Engineer: The binder, an antibody Fv, covers a patch of helices and loops on a Bifidobacterium excisionase.

The target sequence is: MKDLPEISTPGDLARVSGISLGTLAYWRHSGTGPRYMKLGRLIRYRKNDVVVFFESSLRTSTAETA

The starting design is: VH: QVQLQQPGSELVRPGASVKLSCKASGYDLAILAIHWVKQRPGQGLEWIGNILFATGETNYNEKFKRKATLTVDTSSNTAYMELSSLTSEDSAVYFCTVGILEYWGQGTSVTVSS VL: DVVMTQTPLSLPVSLGDQASISCRSSQSLLYDDGDSWLHWYLQKPGQSPKLLIYKASSRASGVPDRFSGSGSGTDFTLKISRVEAEDLGVYFCSQNFFDPYTFGGGTKLEIK

Modelled complex:
Amino acid sequence: MKDLPEISTPGDLARVSGISLGTLAYWRHSGTGPRYMKLGRLIRYRKNDVVVFFESSLRTSTAETA
Amino acid sequence: QVQLQQPGSELVRPGASVKLSCKASGYDLAILAIHWVKQRPGQGLEWIGNILFATGETNYNEKFKRKATLTVDTSSNTAYMELSSLTSEDSAVYFCTVGILEYWGQGTSVTVSS
Amino acid sequence: DVVMTQTPLSLPVSLGDQASISCRSSQSLLYDDGDSWLHWYLQKPGQSPKLLIYKASSRASGVPDRFSGSGSGTDFTLKISRVEAEDLGVYFCSQNFFDPYTFGGGTKLEIK
């Protein structure tokens, strides 16, 4: 997470994570991804919300894959 | 700094399966997608697919969907790709890579011996 | 699938020459933020690809400023202002805007 800006664009998150812009858009649409801010037409992610989402998913993935 | 460790080579028989490893270190892996790329000798690069380390969610190139299976082991920080029903067409170097494909393992050379 | 077409396939040069490599995509790689999601790599024999330029024009860390990328949408160029011996190898463009990710066929930069 060191390279993720405190306020990230979808492009920043795609670059750091390797997750495609299409996947991030689908997650926003379906409500299954990190929390985000919608500032008019602009999408922004807080770094902490991204970290919380992935850290929560990691524990969930480990616990639920049994 | 991200480091991706792959075994150097695998010799396998036609019709068998092989499971290639990619051990990641030196970074917080929670948000990373790990990508796999095939390169046959003297040929270009083909994207096989990726897997999200935290969730195990996969996205495959349709060309490889029946050939490759991607998994992760979060306890060992290792991604795996299993190649099934091996033929000579599967003889190649297989790289793992992360980010926008900016950090690469050294690649595993798979040789399918007929 | 997005087709990435590189030209030339082989580019013989003398050390110190300028080199220019073209990459064209079958679909626009321009995202809403004004960036084009086109990347350039160098692969030396027996090595993994090394990222040189990302998002058409941004140099990766540690890449000399003699490498520059330009273009937007579908037409992209990589330039090397003065070729050095360590620049020899095969150059690839790639796109990761559309699934599946696809690569150009490569351009071999070699001594005349």

Analyst: Every structure and binding outcome here is a computer prediction, with nothing measured. Numbering is sequential along each chain; residues marked VH or VL are the binder's, and the others are the target's.

Engineer: What does the framework mutation VL W37→L do?

Analyst: It is expected to reduce affinity. The tryptophan lies against G11, A14 and L21, and with leucine the complex cannot be modelled reliably. This design may depend on the broad ring for support.

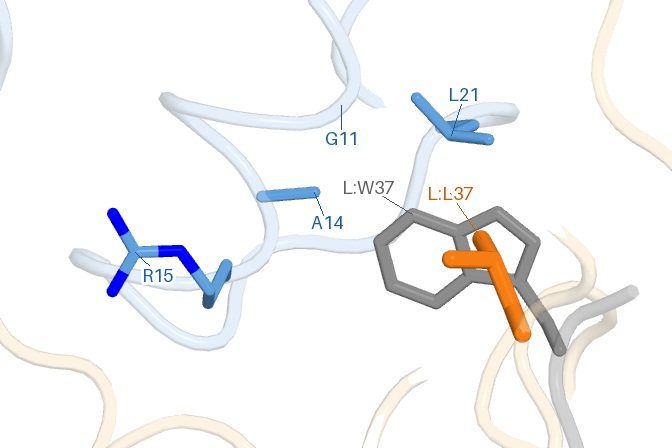
VL W37→L near target G11, A14 and L21, with the old side chain gray, the new one orange and target residues blue. The close-ups each come from a single predicted structure, whose polar contacts are dashed; the discussion ignores those that don't recur across predictions.

Engineer: And VH A54→G/VL Y31→K, in CDR-H2 and CDR-L1?

Analyst: Predicted binding is weaker. The alanine touches L58 and hydrogen-bonds to S61 through its backbone, while the tyrosine rests on L21. The new arrangement is uncertain; lysine may suit that hydrophobic neighbour poorly, but either mutation could be responsible.

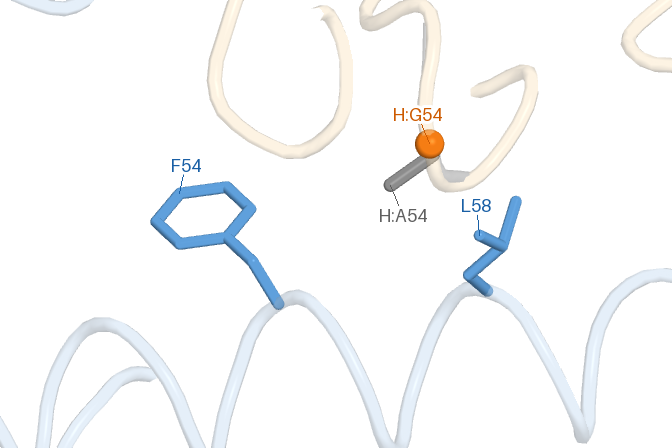
VH A54→G beside target F54 and L58.

Engineer: What about VH A30→S/A54→G, adding a CDR-H1 mutation to that glycine?

Analyst: Predicted binding is essentially unchanged. The serine grazes F54, as alanine did, and also E55. The glycine trades its old contacts for a backbone hydrogen bond with L58, and VH T55 settles against F54 and S57, perhaps compensating.

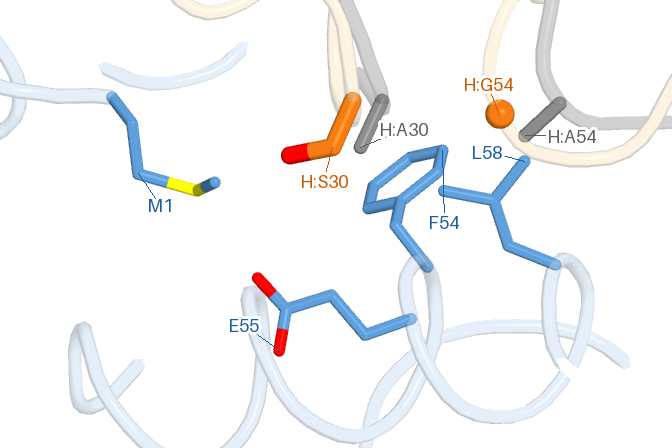
VH A30→S/A54→G with target F54, E55 and L58.

Engineer: How does VH I31→Q fare in CDR-H1?

Analyst: Affinity is expected to fall. Isoleucine sits against the nonpolar M1 and F54, where a polar amide is probably a poor substitute, though the mutant's placement is unclear.

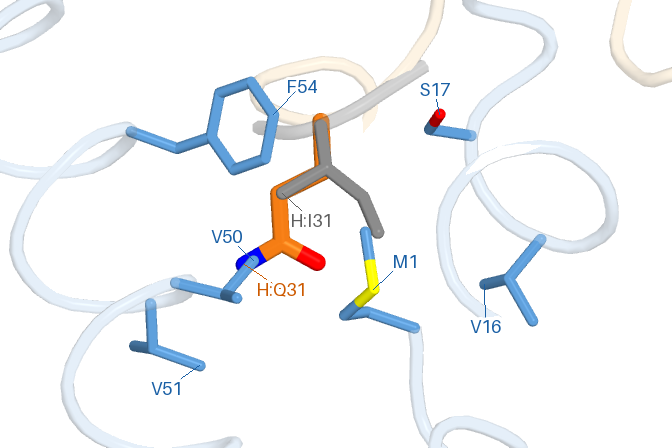
VH I31→Q near target M1, V16 and F54.

Engineer: And VH I31→T/VL D33→Y, the latter in CDR-L1?

Analyst: The pair weakens predicted binding, and no dependable structure emerges. Threonine offers M1 and F54 less hydrophobic surface, while the aspartate had no stable contact to lose. Their effects cannot be separated.

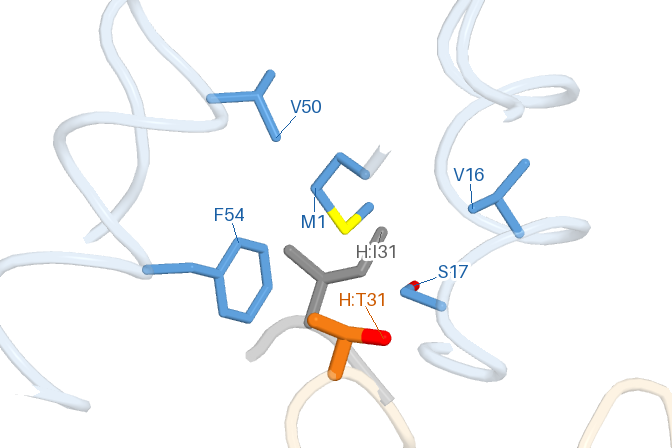
VH I31→T near target M1 and F54.

Engineer: What comes of VH G56→S in CDR-H2?

Analyst: Expected affinity stays about level. Glycine only brushes S61 and serine makes no lasting contact, so little seems to be at stake.

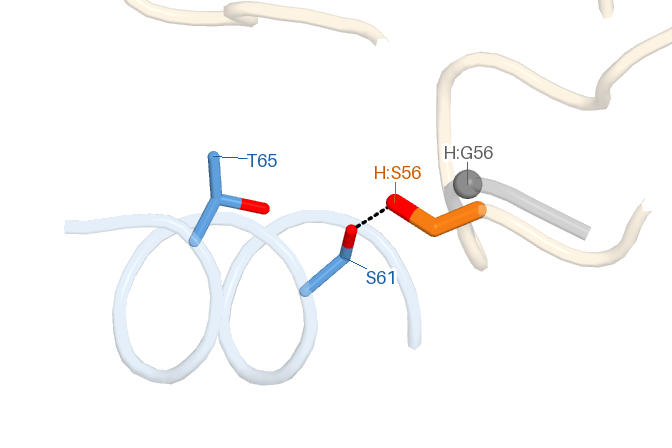
VH G56→S with target S61 and T65.

Engineer: What about VH A33→Y in CDR-H1?

Analyst: Predicted binding is weaker. Alanine nestles against G18 and forms a backbone-to-backbone hydrogen bond with S17. The tyrosine version cannot be placed with confidence; a ring plausibly crowds that close approach.

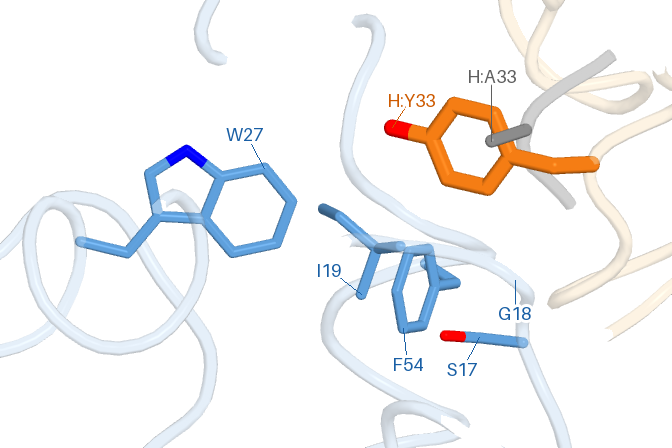
VH A33→Y near target S17, G18 and I19.

Engineer: And the smaller VH A33→N?

Analyst: That is also expected to reduce affinity, with the binding geometry again unresolved. Even asparagine may be too large to let the backbone reach S17.

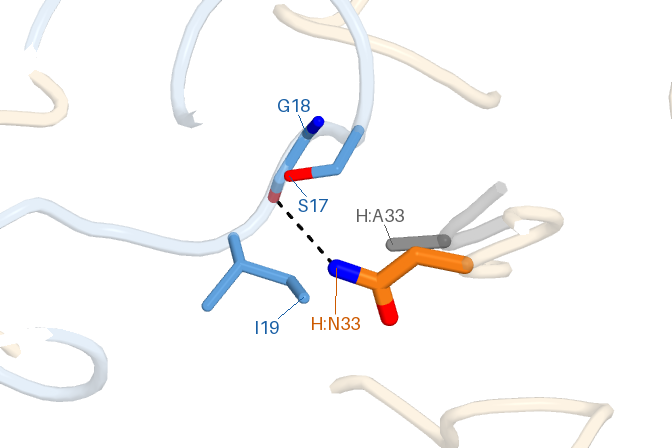
VH A33→N beside target S17, G18 and I19.

Engineer: How does VH I31→Y compare?

Analyst: Predicted binding is about the same. Tyrosine keeps the M1 and F54 contacts and adds packing and a hydrogen bond with E55, while VH L32 meets S17. Its ring apparently supplies the nonpolar surface glutamine lacks, but the additions bring no clear benefit.

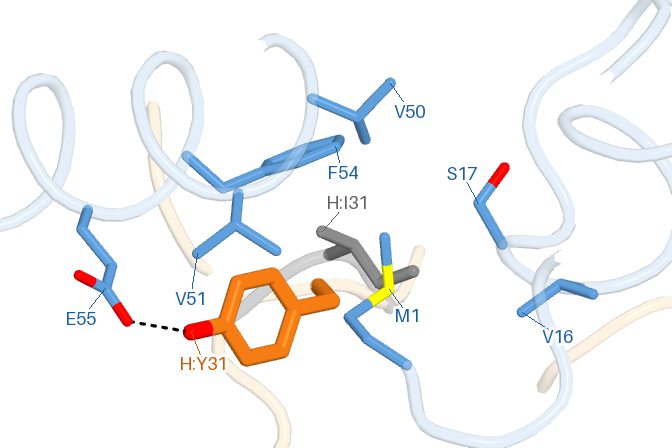
VH I31→Y with target M1, F54 and E55.

Engineer: What about VL Y31→V/Y101→R, in CDR-L1 and CDR-L3?

Analyst: Expected affinity hardly moves. Valine largely gives up the contact with L21. Where tyrosine only skimmed G18 and S20, arginine hydrogen-bonds to the G18 backbone and leans on S20, which also bonds to VL D99. Gains and losses may cancel. The starting design remains the running best.

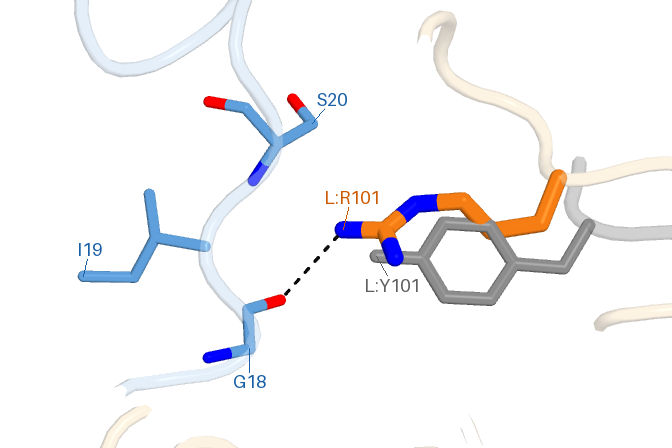
VL Y101→R beside target G18, I19 and S20.

Engineer: And VH I100→N/VL A60→E, in CDR-H3 and the framework?

Analyst: This is expected to enhance affinity, and becomes the running best. Asparagine lies against R15 as isoleucine did, and neither residue at VL 60 has a persistent contact. M1 shifts from VH I31 to VH L32 and VH Y103, while VH A54 gains F54 and loses its S61 bond. Polar, acidic groups may suit the surroundings of the basic R15, but neither mutation can be credited alone.

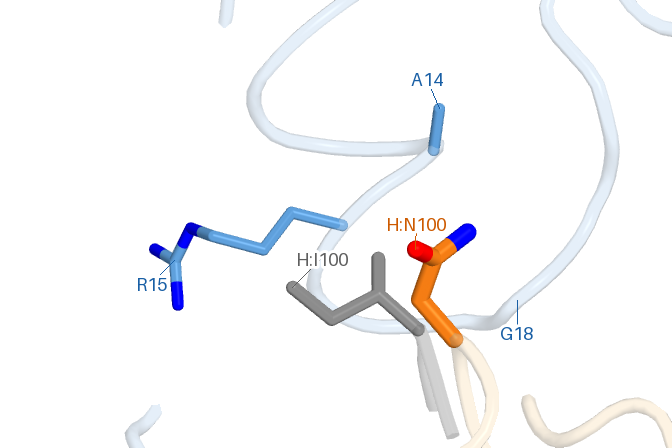
VH I100→N near target A14, R15 and G18.

Engineer: On that background, what does VH A30→S/L52→I do?

Analyst: Predicted binding is much stronger, so both mutations join the running best. Serine, like alanine, just reaches F54 and L58. In CDR-H2, isoleucine keeps leucine's partners, I19 and W27. Its branching may fit that hydrophobic pair better, but the unchanged contacts don't explain the gain, and neither mutation is tested singly.

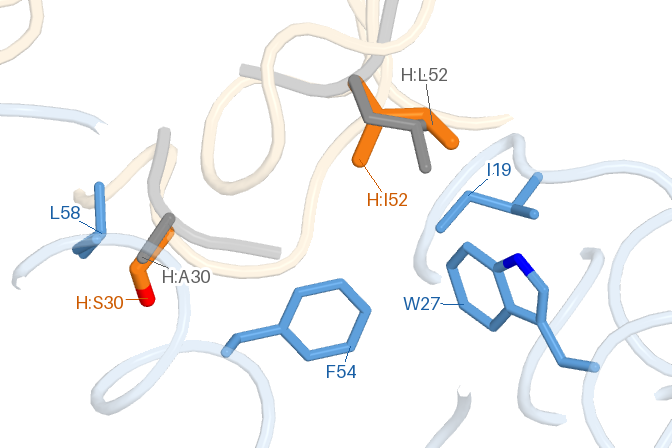
VH A30→S/L52→I with target I19, W27, F54 and L58.

Engineer: What about VH A33→T/E102→W, the latter in CDR-H3?

Analyst: Expected affinity drops sharply, and the model finds no convincing arrangement. Threonine adds a branch where alanine fits against S17 and G18. Tryptophan removes a negative charge lightly touching M1, K2 and R15. Crowding and lost attraction could both contribute.

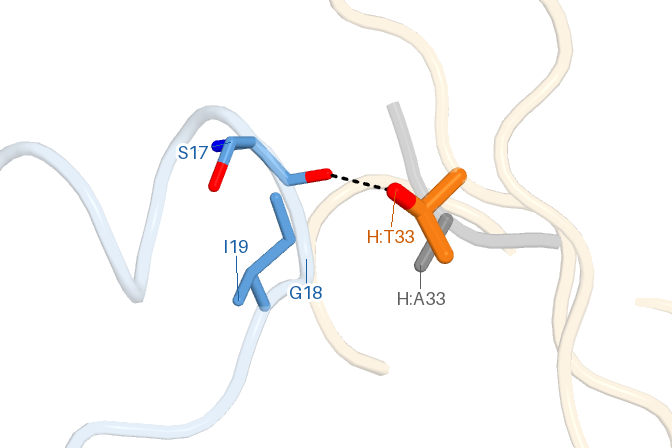
VH A33→T beside target S17, G18 and I19.

Engineer: And VH L32→G/VL W37→S, in CDR-H1 and the framework?

Analyst: Predicted binding is weaker. Glycine gives up leucine's packing on M1 and S17, merely grazing S17 and F54. Serine loses the tryptophan's contacts with G11, A14, R15 and L21. VH E57 and VH N100 gain hydrogen bonds, but VH Y27 leaves M1, VH A33 loses G18 and VL Y54 leaves R15. Together the mutations probably strip away too much packing.

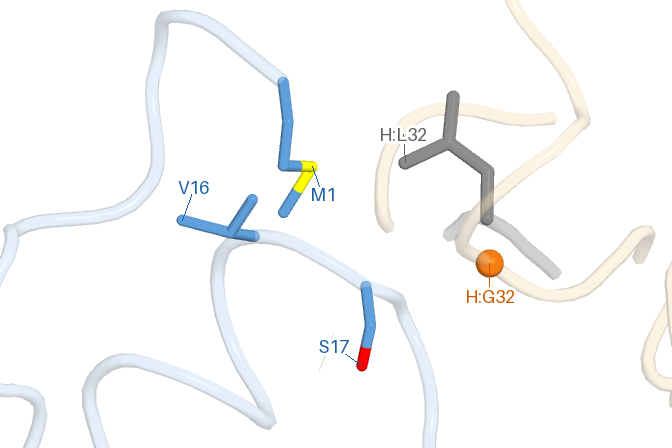
VH L32→G near target M1, V16 and S17.

Engineer: How does VH T55→I/N59→Q fare in CDR-H2?

Analyst: It is expected to reduce affinity greatly. The original residues only brush S57 and T23, respectively, and the mutant's position is uncertain. Such light contacts don't account for so large a loss.

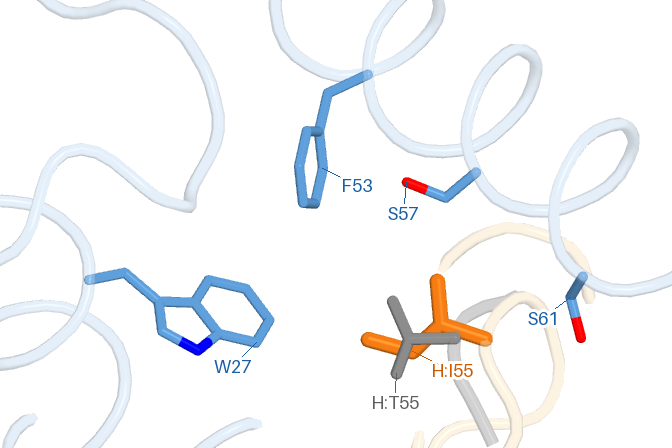
VH T55→I with target W27, F53 and S57.

Engineer: What does VL W37→L do in the current running best?

Analyst: Here predicted binding is stronger, and the mutation is carried forward. Leucine gives up G11, A14 and R15 and only skims L21. However, VH H35 now packs against G18, VH E57 hydrogen-bonds to W27, and VH N100 bonds to the A14 backbone. Removing the ring may let the binder settle differently, helped by an asparagine that the starting design lacks.

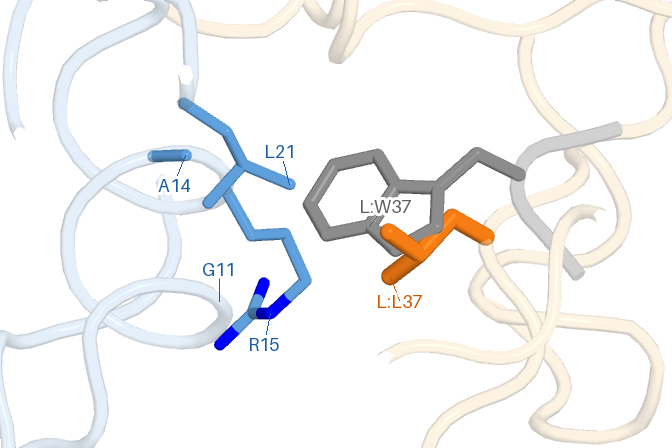
VL W37→L with target G11, A14, R15 and L21.

Engineer: And VL Y31→D in CDR-L1?

Analyst: Expected affinity is little changed, so tyrosine stays. It covers P10, G11 and L21, whereas aspartate only grazes G11. VL D33 exchanges its hydrogen bond with T9 for a salt bridge with R44, which may offset the lost packing.

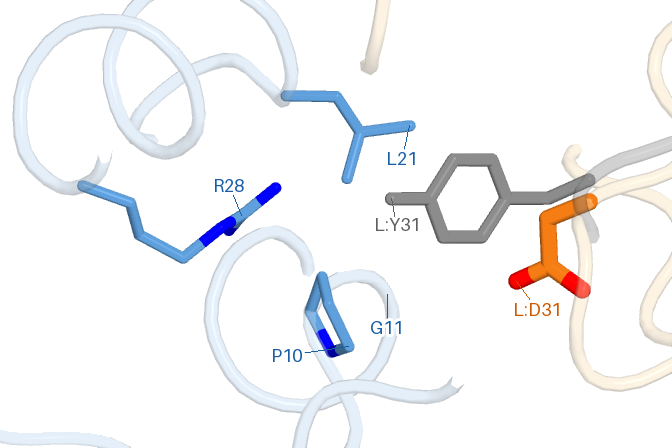
VL Y31→D near target P10, G11 and L21.

Engineer: Which design is best overall?

Analyst: The one carrying VH A30→S/L52→I/I100→N and VL W37→L/A60→E. Its interface is confidently modelled, and its predicted binding is far stronger than at the start.

Its sequence is: VH: QVQLQQPGSELVRPGASVKLSCKASGYDLSILAIHWVKQRPGQGLEWIGNIIFATGETNYNEKFKRKATLTVDTSSNTAYMELSSLTSEDSAVYFCTVGNLEYWGQGTSVTVSS VL: DVVMTQTPLSLPVSLGDQASISCRSSQSLLYDDGDSLLHWYLQKPGQSPKLLIYKASSRESGVPDRFSGSGSGTDFTLKISRVEAEDLGVYFCSQNFFDPYTFGGGTKLEIK

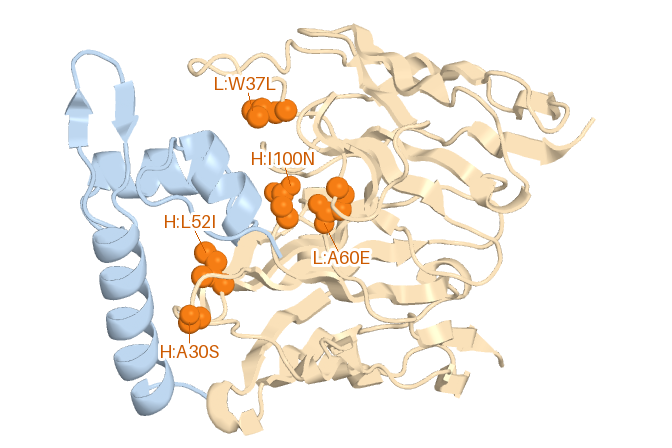
The final complex, with the target pale blue, the binder pale orange and side chains that differ from the start as orange spheres.

Engineer: So what does this target want from a binder?

Analyst: The predictions favor a close fit to the loop from G18 to S20 and its flanks. Small VH A33 lets the backbone bond with S17, while VH H35, VL D99 and VL Y101 supply hydrogen bonds along the loop.

Around it, they favor side chains with nonpolar surface: VH I52 against I19 and W27, isoleucine or tyrosine at VH 31 against F54, VH L32 against M1, and VL F97 and VL F98 against L21. Charged residues find complementary partners, with VH E102 meeting R15, VL E60 meeting K2 and VL K55 meeting D12, though those pairs are not tested individually.

They argue against enlarging VH A33, putting a polar amide at VH 31, or combining VH T55→I/N59→Q. At VL 37 the preference depends on context: leucine is favored over tryptophan only with the other retained mutations in place.